Scientist: The target is the VHS domain of probable ADP-ribosylation factor-binding protein C1F3.05 from Schizosaccharomyces pombe.

Target sequence: ATDQFNLEPNLALNIEIADLINEKKGNTPREAALLILKRVNSANPTVSYLALHLLDICVKNCGYPFHFQIASEEFLNGFVSRFPNHPISRMNKIQSKMLEMLEEWNYMLCKNNRHREDFSRIHDIRELMAFRGYKFP

Starting minibinder: MTREEFREVLDALSRKGRSQLIKLFTDFLEIEIQKSDKGSLTEEDMLKKIATAIQKAMIKVAKLNGLKFSFIKN

Predicted starting complex, target first:
Amino acid sequence: ATDQFNLEPNLALNIEIADLINEKKGNTPREAALLILKRVNSANPTVSYLALHLLDICVKNCGYPFHFQIASEEFLNGFVSRFPNHPISRMNKIQSKMLEMLEEWNYMLCKNNRHREDFSRIHDIRELMAFRGYKFP
Amino acid sequence: MTREEFREVLDALSRKGRSQLIKLFTDFLEIEIQKSDKGSLTEEDMLKKIATAIQKAMIKVAKLNGLKFSFIKN
Repeated sequence: ATDQFNLEPNLALNIEIADLINEKKGNTPREAALLILKRVNSANPTVSYLALHLLDICVKNCGYPFHFQIASEEFLNGFVSRFPNHPISRMNKIQSKMLEMLEEWNYMLCKNNRHREDFSRIHDIRELMAFRGYKFP
Repeated sequence: MTREEFREVLDALSRKGRSQLIKLFTDFLEIEIQKSDKGSLTEEDMLKKIATAIQKAMIKVAKLNGLKFSFIKN
């Protein structure tokens, strides 16, 4: 817990991931977001959960270009694509984590951000999921 | 691989190389997951798998692009 400056994979990893995605050549933020989303939607729940953890790291450590991609219609529709139109059963671990992250994004990007209008789709999706009956953790 | 070595490889990659790197990363990540997919993974275990996948992807992308670094063996 006190080894935060150790360059072991555990601590330096967040910086390495951010550096990978934040470089300005080409469409790297978009490519990264969509590739991660594909893994979030994996049929293998271990892959899906690890991809969600990676996505969380990226959102917390990357800047506006990556956040803008998270707020895109393509990304958000894919992010919630495996939620039924109404809750059918107790949410599994993956669904719970996804809604937790969506709630956090709404708070972080839509309410306390000077670019908040660019992220309004996050709020809209959060409200839609709540309207459909999902309970946010 | 050190943070400085990681940065050195990243800085040497073209736009095409960056796209290759991201694709390789996700492929290696899936492989790492399949090696040990039993039970609940701790956050530390997940981070180690991510770090391994990044390291393997960095090595592979450097080789695919003909880049030579002292810390990457042929």

Every structure and effect here is computed rather than measured, with each outcome resting on how a model rates the predicted interface.

What happens in the first trial, when the binder takes p.Arg18Lys, p.Asp27Phe, p.Glu43Tyr and p.Ala51Tyr?

Colleague: The predicted effect is probably negative, so the starting design stays. Binder Arg18 and Asp27, in helix 2, originally form salt bridges with target Glu23 and Arg39. In helix 3, Glu43 and Ala51 rest against target His53 and Leu13. Phenylalanine cannot keep a salt bridge, which may contribute, but the new pose is uncertain.

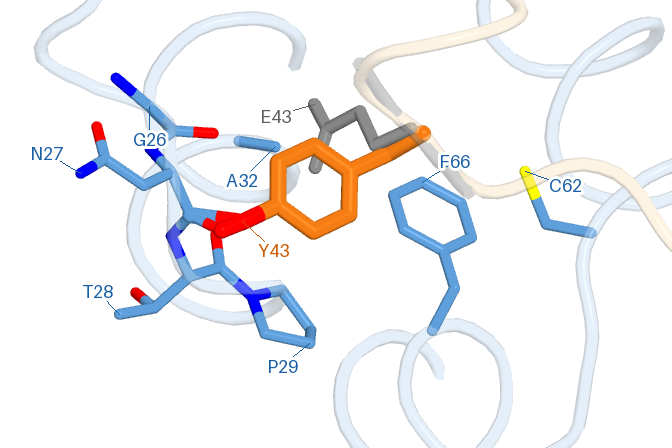
The p.Glu43Tyr site, with the old binder overlaid on the new pose: old side chain gray, new orange, and target residues, including Thr28, Cys62 and Phe66, blue. The close-ups each come from a single predicted structure, whose polar contacts are dashed; the description keeps to bonds found in a majority of the models.

Scientist: What about p.Arg18Leu with p.Ala51Pro?

Colleague: That pair underperforms in silico and is dropped. No reliable pose emerges, but leucine lacks the charge to pair with target Glu23, and proline could distort binder helix 3 where it meets target Leu13.

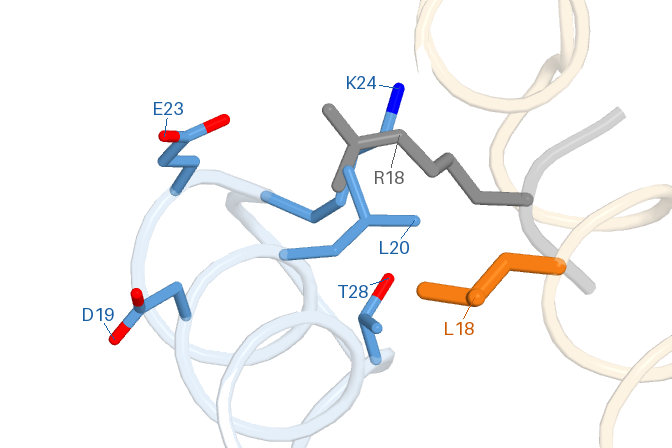
Binder p.Arg18Leu, shown with target Asp19, Leu20 and Glu23.

Scientist: And p.Arg15Trp with p.Ile33Leu?

Colleague: They come out behind the start in the prediction. In binder helix 2, Arg15 lies against target Lys25 and Gly26, and Ile33 against target Thr46, Val47 and Leu50. Either replacement might fit poorly, though the variant's placement is too doubtful to tell.

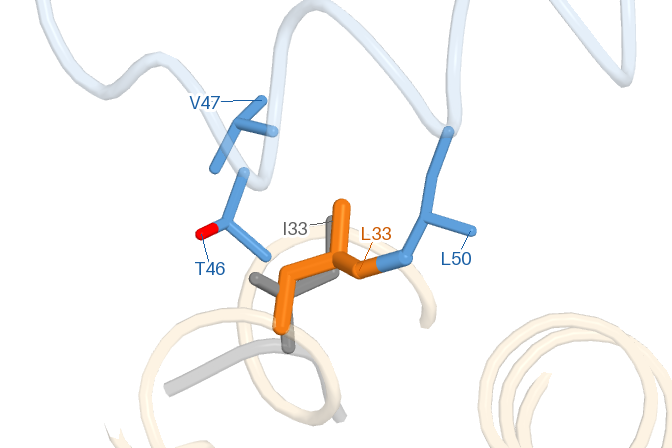
Binder p.Ile33Leu with target Thr46, Val47 and Leu50.

Scientist: How do p.Arg7Lys, p.Arg18Lys, p.Ile31Lys and p.Met46Gln fare?

Colleague: Their predicted effect is negative, and none is kept. Originally, binder Arg7 in helix 1 pairs with target Asp19, Met46 in helix 3 meets target Tyr49, Leu50 and His53, and binder Ile31 has no consistent partner. Lysine preserves each arginine's charge but changes its reach. Without a dependable pose, the cause remains open.

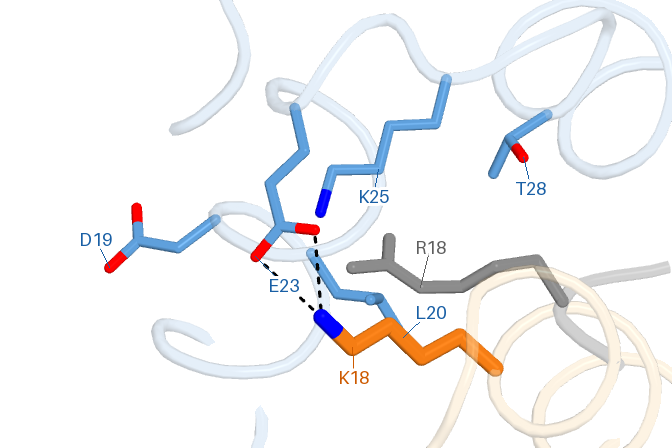
Binder p.Arg18Lys with target Asp19, Leu20 and Glu23.

Scientist: What does p.Arg18Leu do alone?

Colleague: It underperforms in silico, leaving the start as the best design so far. This mutation is enough for a setback, plausibly through losing the salt bridge to target Glu23, although the new contacts are unresolved.

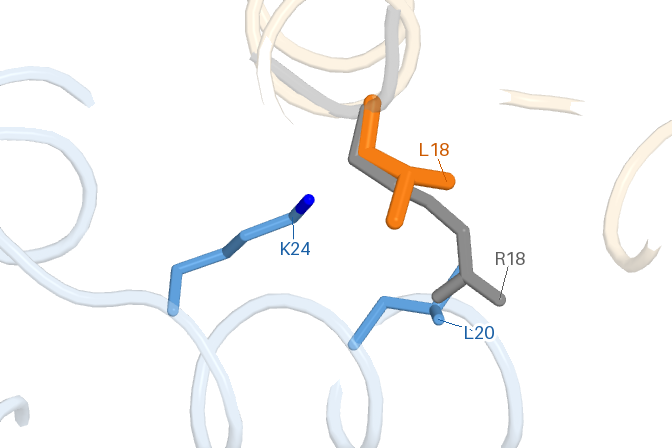
Binder p.Arg18Leu with target Leu20 and Lys24, the old binder overlaid on the new pose.

Scientist: What follows from p.Ile22Leu, p.Ser36Ala, p.Lys38Ile and p.Ile54Phe?

Colleague: This variant comes out far ahead in the prediction, and all four mutations carry forward. In binder helix 3, Ile54 only grazes target Leu13 and Ile17, whereas Phe54 sits against both, plus Glu16 and Leu20. In the binder's loop, Ile38 meets target Pro45 and Thr46, and Ala36 brushes that threonine; neither predecessor has a stable contact. Binder Leu22 keeps target Leu20 and Ala32, trading Thr28 and Leu35 for Glu31. Fuller hydrophobic coverage probably helps, but no single mutation can take the credit.

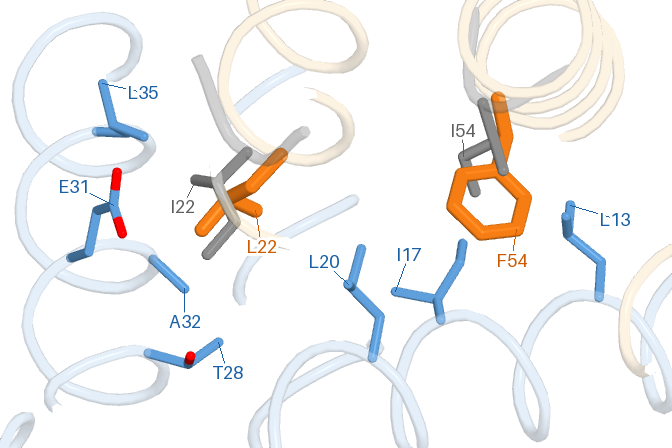
Binder p.Ile22Leu and p.Ile54Phe with target Leu13, Ile17, Leu20, Glu31 and Ala32.

Scientist: On that background, what does p.Arg15Glu do?

Colleague: The prediction is essentially unchanged, so Arg15 stays. It only skims target Glu23, Lys25 and Gly26, and glutamate skims target Gly26 and Asn27. Such light contact may explain why reversing the charge is tolerated.

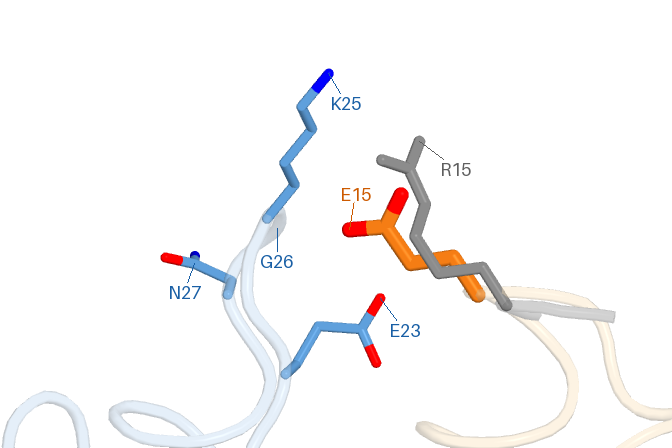
Binder p.Arg15Glu with target Glu23, Lys25, Gly26 and Asn27.

Scientist: How about p.Glu30Asp and p.Met46Leu?

Colleague: The predicted effect is negative, and both are discarded. The shorter Asp30 in binder helix 2 keeps the salt bridge to target Arg39 but loses Val47. Binder Leu46 retains methionine's partners, while Arg3 loses target Ile15 and Glu16. Those losses may matter, but the mutations' effects cannot be separated.

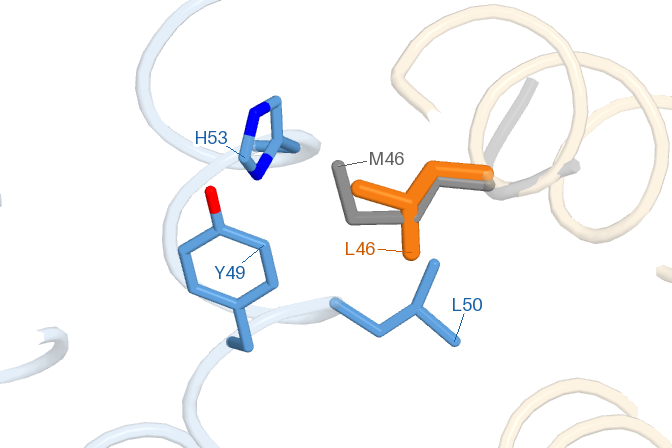
Binder p.Met46Leu with target Tyr49, Leu50 and His53.

Scientist: What comes of p.Leu10Asn, p.Leu22Thr, p.Ala51Phe and p.Phe54Lys?

Colleague: They fall far behind the best design so far in the prediction. Binder Leu10, Leu22 and Phe54 converge on target Leu20 from three helices. Making them polar probably disrupts that cluster, and phenylalanine at binder position 51 might crowd target Leu13. There is no trustworthy pose to confirm either idea.

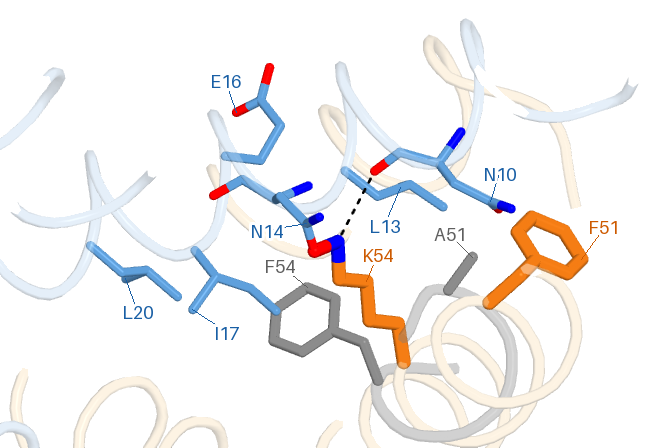
Binder p.Phe54Lys and p.Ala51Phe with target Leu13, Glu16, Ile17 and Leu20.

Scientist: And p.Leu47Asn?

Colleague: It outperforms in silico and joins the best design so far. In binder helix 3, Leu47 touches target Asn10 and His53. Asparagine keeps the former contact and hydrogen-bonds to the histidine, suggesting that these polar neighbours suit a polar partner of similar size.

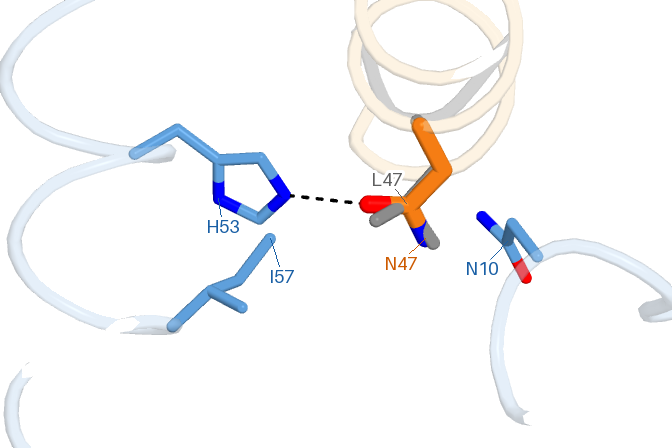
Binder p.Leu47Asn with target Asn10, His53 and Ile57.

Scientist: What about a trial of p.Arg18Lys, p.Glu30Trp, p.Asn47Thr and p.Phe54Val?

Colleague: The predicted effect is strongly negative, so nothing carries forward. Tryptophan cannot form binder Glu30's salt bridge to target Arg39, threonine may miss the hydrogen bond to target His53, and valine offers less surface to the target patch around Ile17. These are inferences, since the variant cannot be placed reliably.

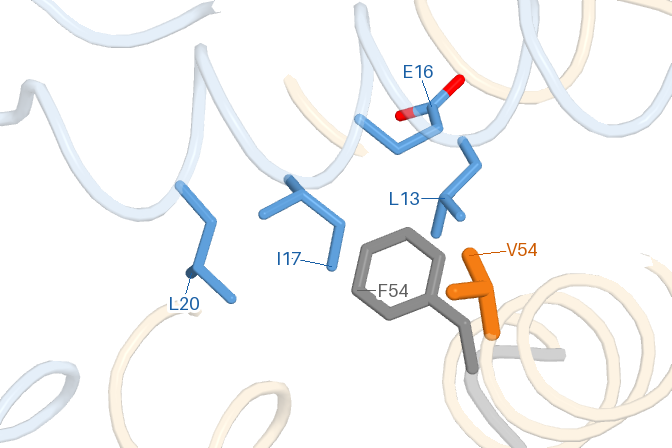
Binder p.Phe54Val with target Leu13, Glu16, Ile17 and Leu20.

Scientist: How do p.Arg3Val, p.Arg15Ser, p.Ile38Phe and p.Ile50Leu compare?

Colleague: They come out about level in the prediction and are not adopted. Binder Val3 touches target Glu16 without arginine's salt bridge, and Ser15 replaces a salt bridge to target Glu23 with a hydrogen bond. Binder Phe38, like isoleucine, covers target Pro45, Tyr49, Lys93 and Ile94. Binder Leu50 keeps target Leu50 and Leu54 but loses His53. Largely preserved packing may explain the tie, or opposing effects may cancel.

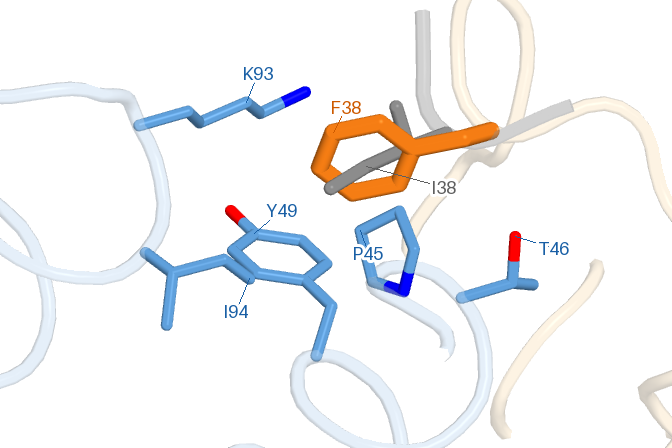
Binder p.Ile38Phe with target Pro45, Thr46, Tyr49, Lys93 and Ile94.

Scientist: What happens with p.Lys23Arg, p.Asp27Glu, p.Ile38Asn and p.Met46Glu?

Colleague: The set underperforms by a wide margin in silico and is dropped. Binder Arg23 keeps a salt bridge to target Glu31, but Glu27 loses the one to target Arg39. Binder Asn38 gives up isoleucine's contacts around target Pro45, and Glu46 puts a charge against target Tyr49 and Leu50. Any of those last three changes could contribute.

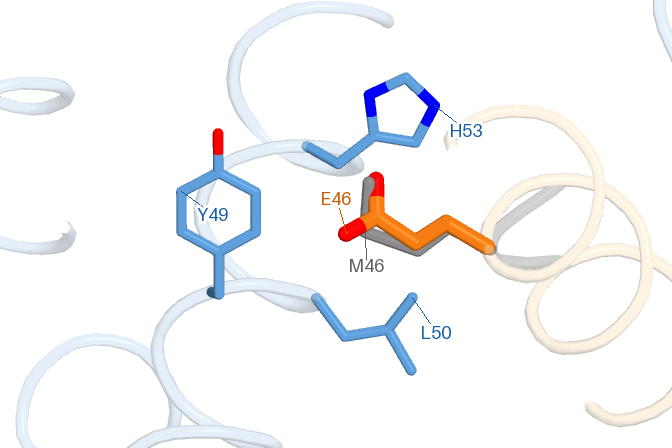
Binder p.Met46Glu with target Tyr49, Leu50 and His53.

Scientist: And p.Ile33Gly with p.Met46Gln?

Colleague: The predicted effect is positive, and both are kept. Binder Gly33 only brushes the target's Thr46, Val47 and Leu50, where isoleucine sits closely, and binder Gln46 retains methionine's partners. Meanwhile, binder Leu29 gains target Ala51 and Leu54, and binder Thr26 gains a backbone hydrogen bond with target Arg39. Removing bulk may let helix 2 settle closer. Glutamine also appears in an earlier losing combination, so its own contribution is unclear.

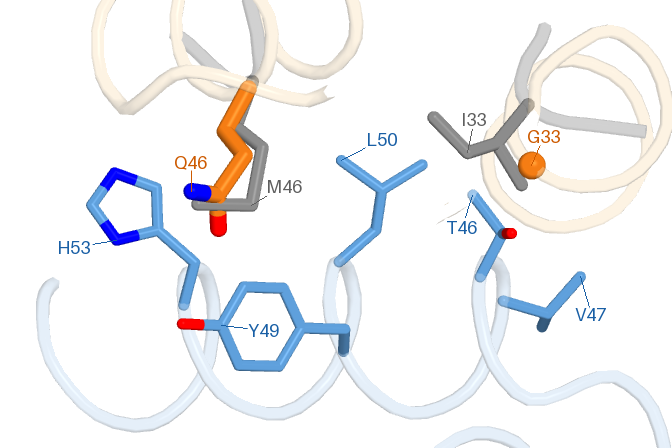
Binder p.Met46Gln and p.Ile33Gly with target Thr46, Val47, Tyr49, Leu50 and His53.

Scientist: What do p.Phe6Ala, p.Arg15Glu, p.Arg18Asp and p.Lys48Arg do?

Colleague: They come out far behind in the prediction and are set aside. The pose shifts: binder positions 10, 18 and 21 all lose target Leu20, with Asp18 pairing with target Lys24 instead. Binder Ala6 still meets target Leu13 and Glu16, but is much smaller than phenylalanine. Binder Glu15 loses target Lys25, and Arg48 reaches target Asn6. Lost packing around target Leu20 is a plausible cause.

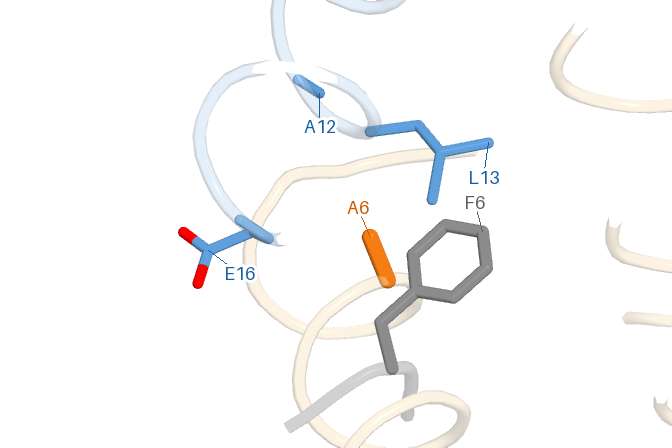
Binder p.Phe6Ala with target Ala12, Leu13 and Glu16.

Scientist: How about p.Gly33Ala and p.Gln34Ala?

Colleague: The predicted effect is roughly neutral, so the best design so far stands. Binder Ala33 restores closer contact with target Thr46, Val47 and Leu50, while Ala34, like glutamine, only grazes target Asn44. There appears to be room for a methyl group at binder position 33.

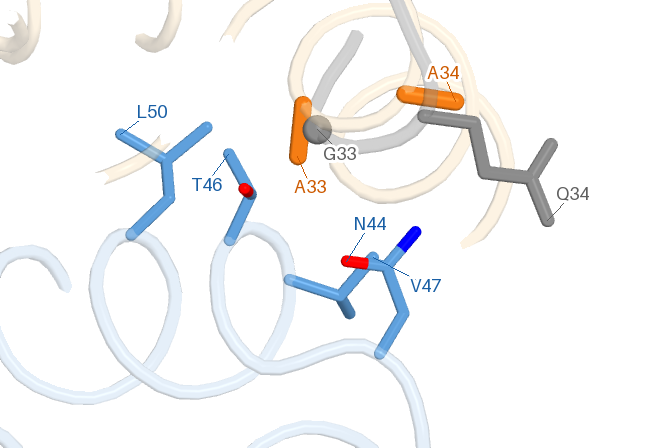
Binder p.Gly33Ala and p.Gln34Ala with target Asn44, Thr46, Val47 and Leu50.

Scientist: Which design is best overall?

Colleague: The one carrying p.Ile22Leu, p.Ile33Gly, p.Ser36Ala, p.Lys38Ile, p.Met46Gln, p.Leu47Asn and p.Ile54Phe. It far outperforms the start in silico, with a confidently predicted interface.

Its sequence: MTREEFREVLDALSRKGRSQLLKLFTDFLEIEGQKADIGSLTEEDQNKKIATAFQKAMIKVAKLNGLKFSFIKN

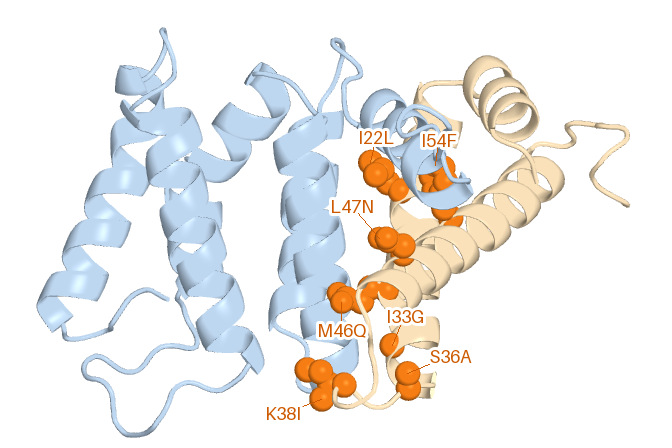
The whole final complex, with the target pale blue, the binder pale orange and side chains that differ from the start as orange spheres.

Scientist: What does this target want from a binder?

Colleague: The predictions favor hydrophobic coverage of two regions. Binder Phe6, Leu10, Leu21, Leu22 and Phe54 cover the target helix running through Leu13 and Leu20. Binder Leu29 and Ile50 meet the area around target Leu54, with isoleucine or phenylalanine at binder position 38 extending coverage to target Pro45 and Tyr49.

They also favor matched polar groups: binder Arg3 and Arg7 facing the target's acidic Glu16 and Asp19 patch, binder Asp27 and Glu30 pairing with target Arg39, and binder Asn47 hydrogen-bonding to target His53. On the binder, keeping Arg18 is favored, as is a small residue at 33 together with Gln46.

The predictions disfavor leucine at binder position 18. On evidence from combined mutations only, they also argue against proline in helix 3, disrupting the salt bridges to target Arg39, shrinking binder Phe6 or Phe54, and putting polar side chains at binder positions 10, 22, 38 or 54.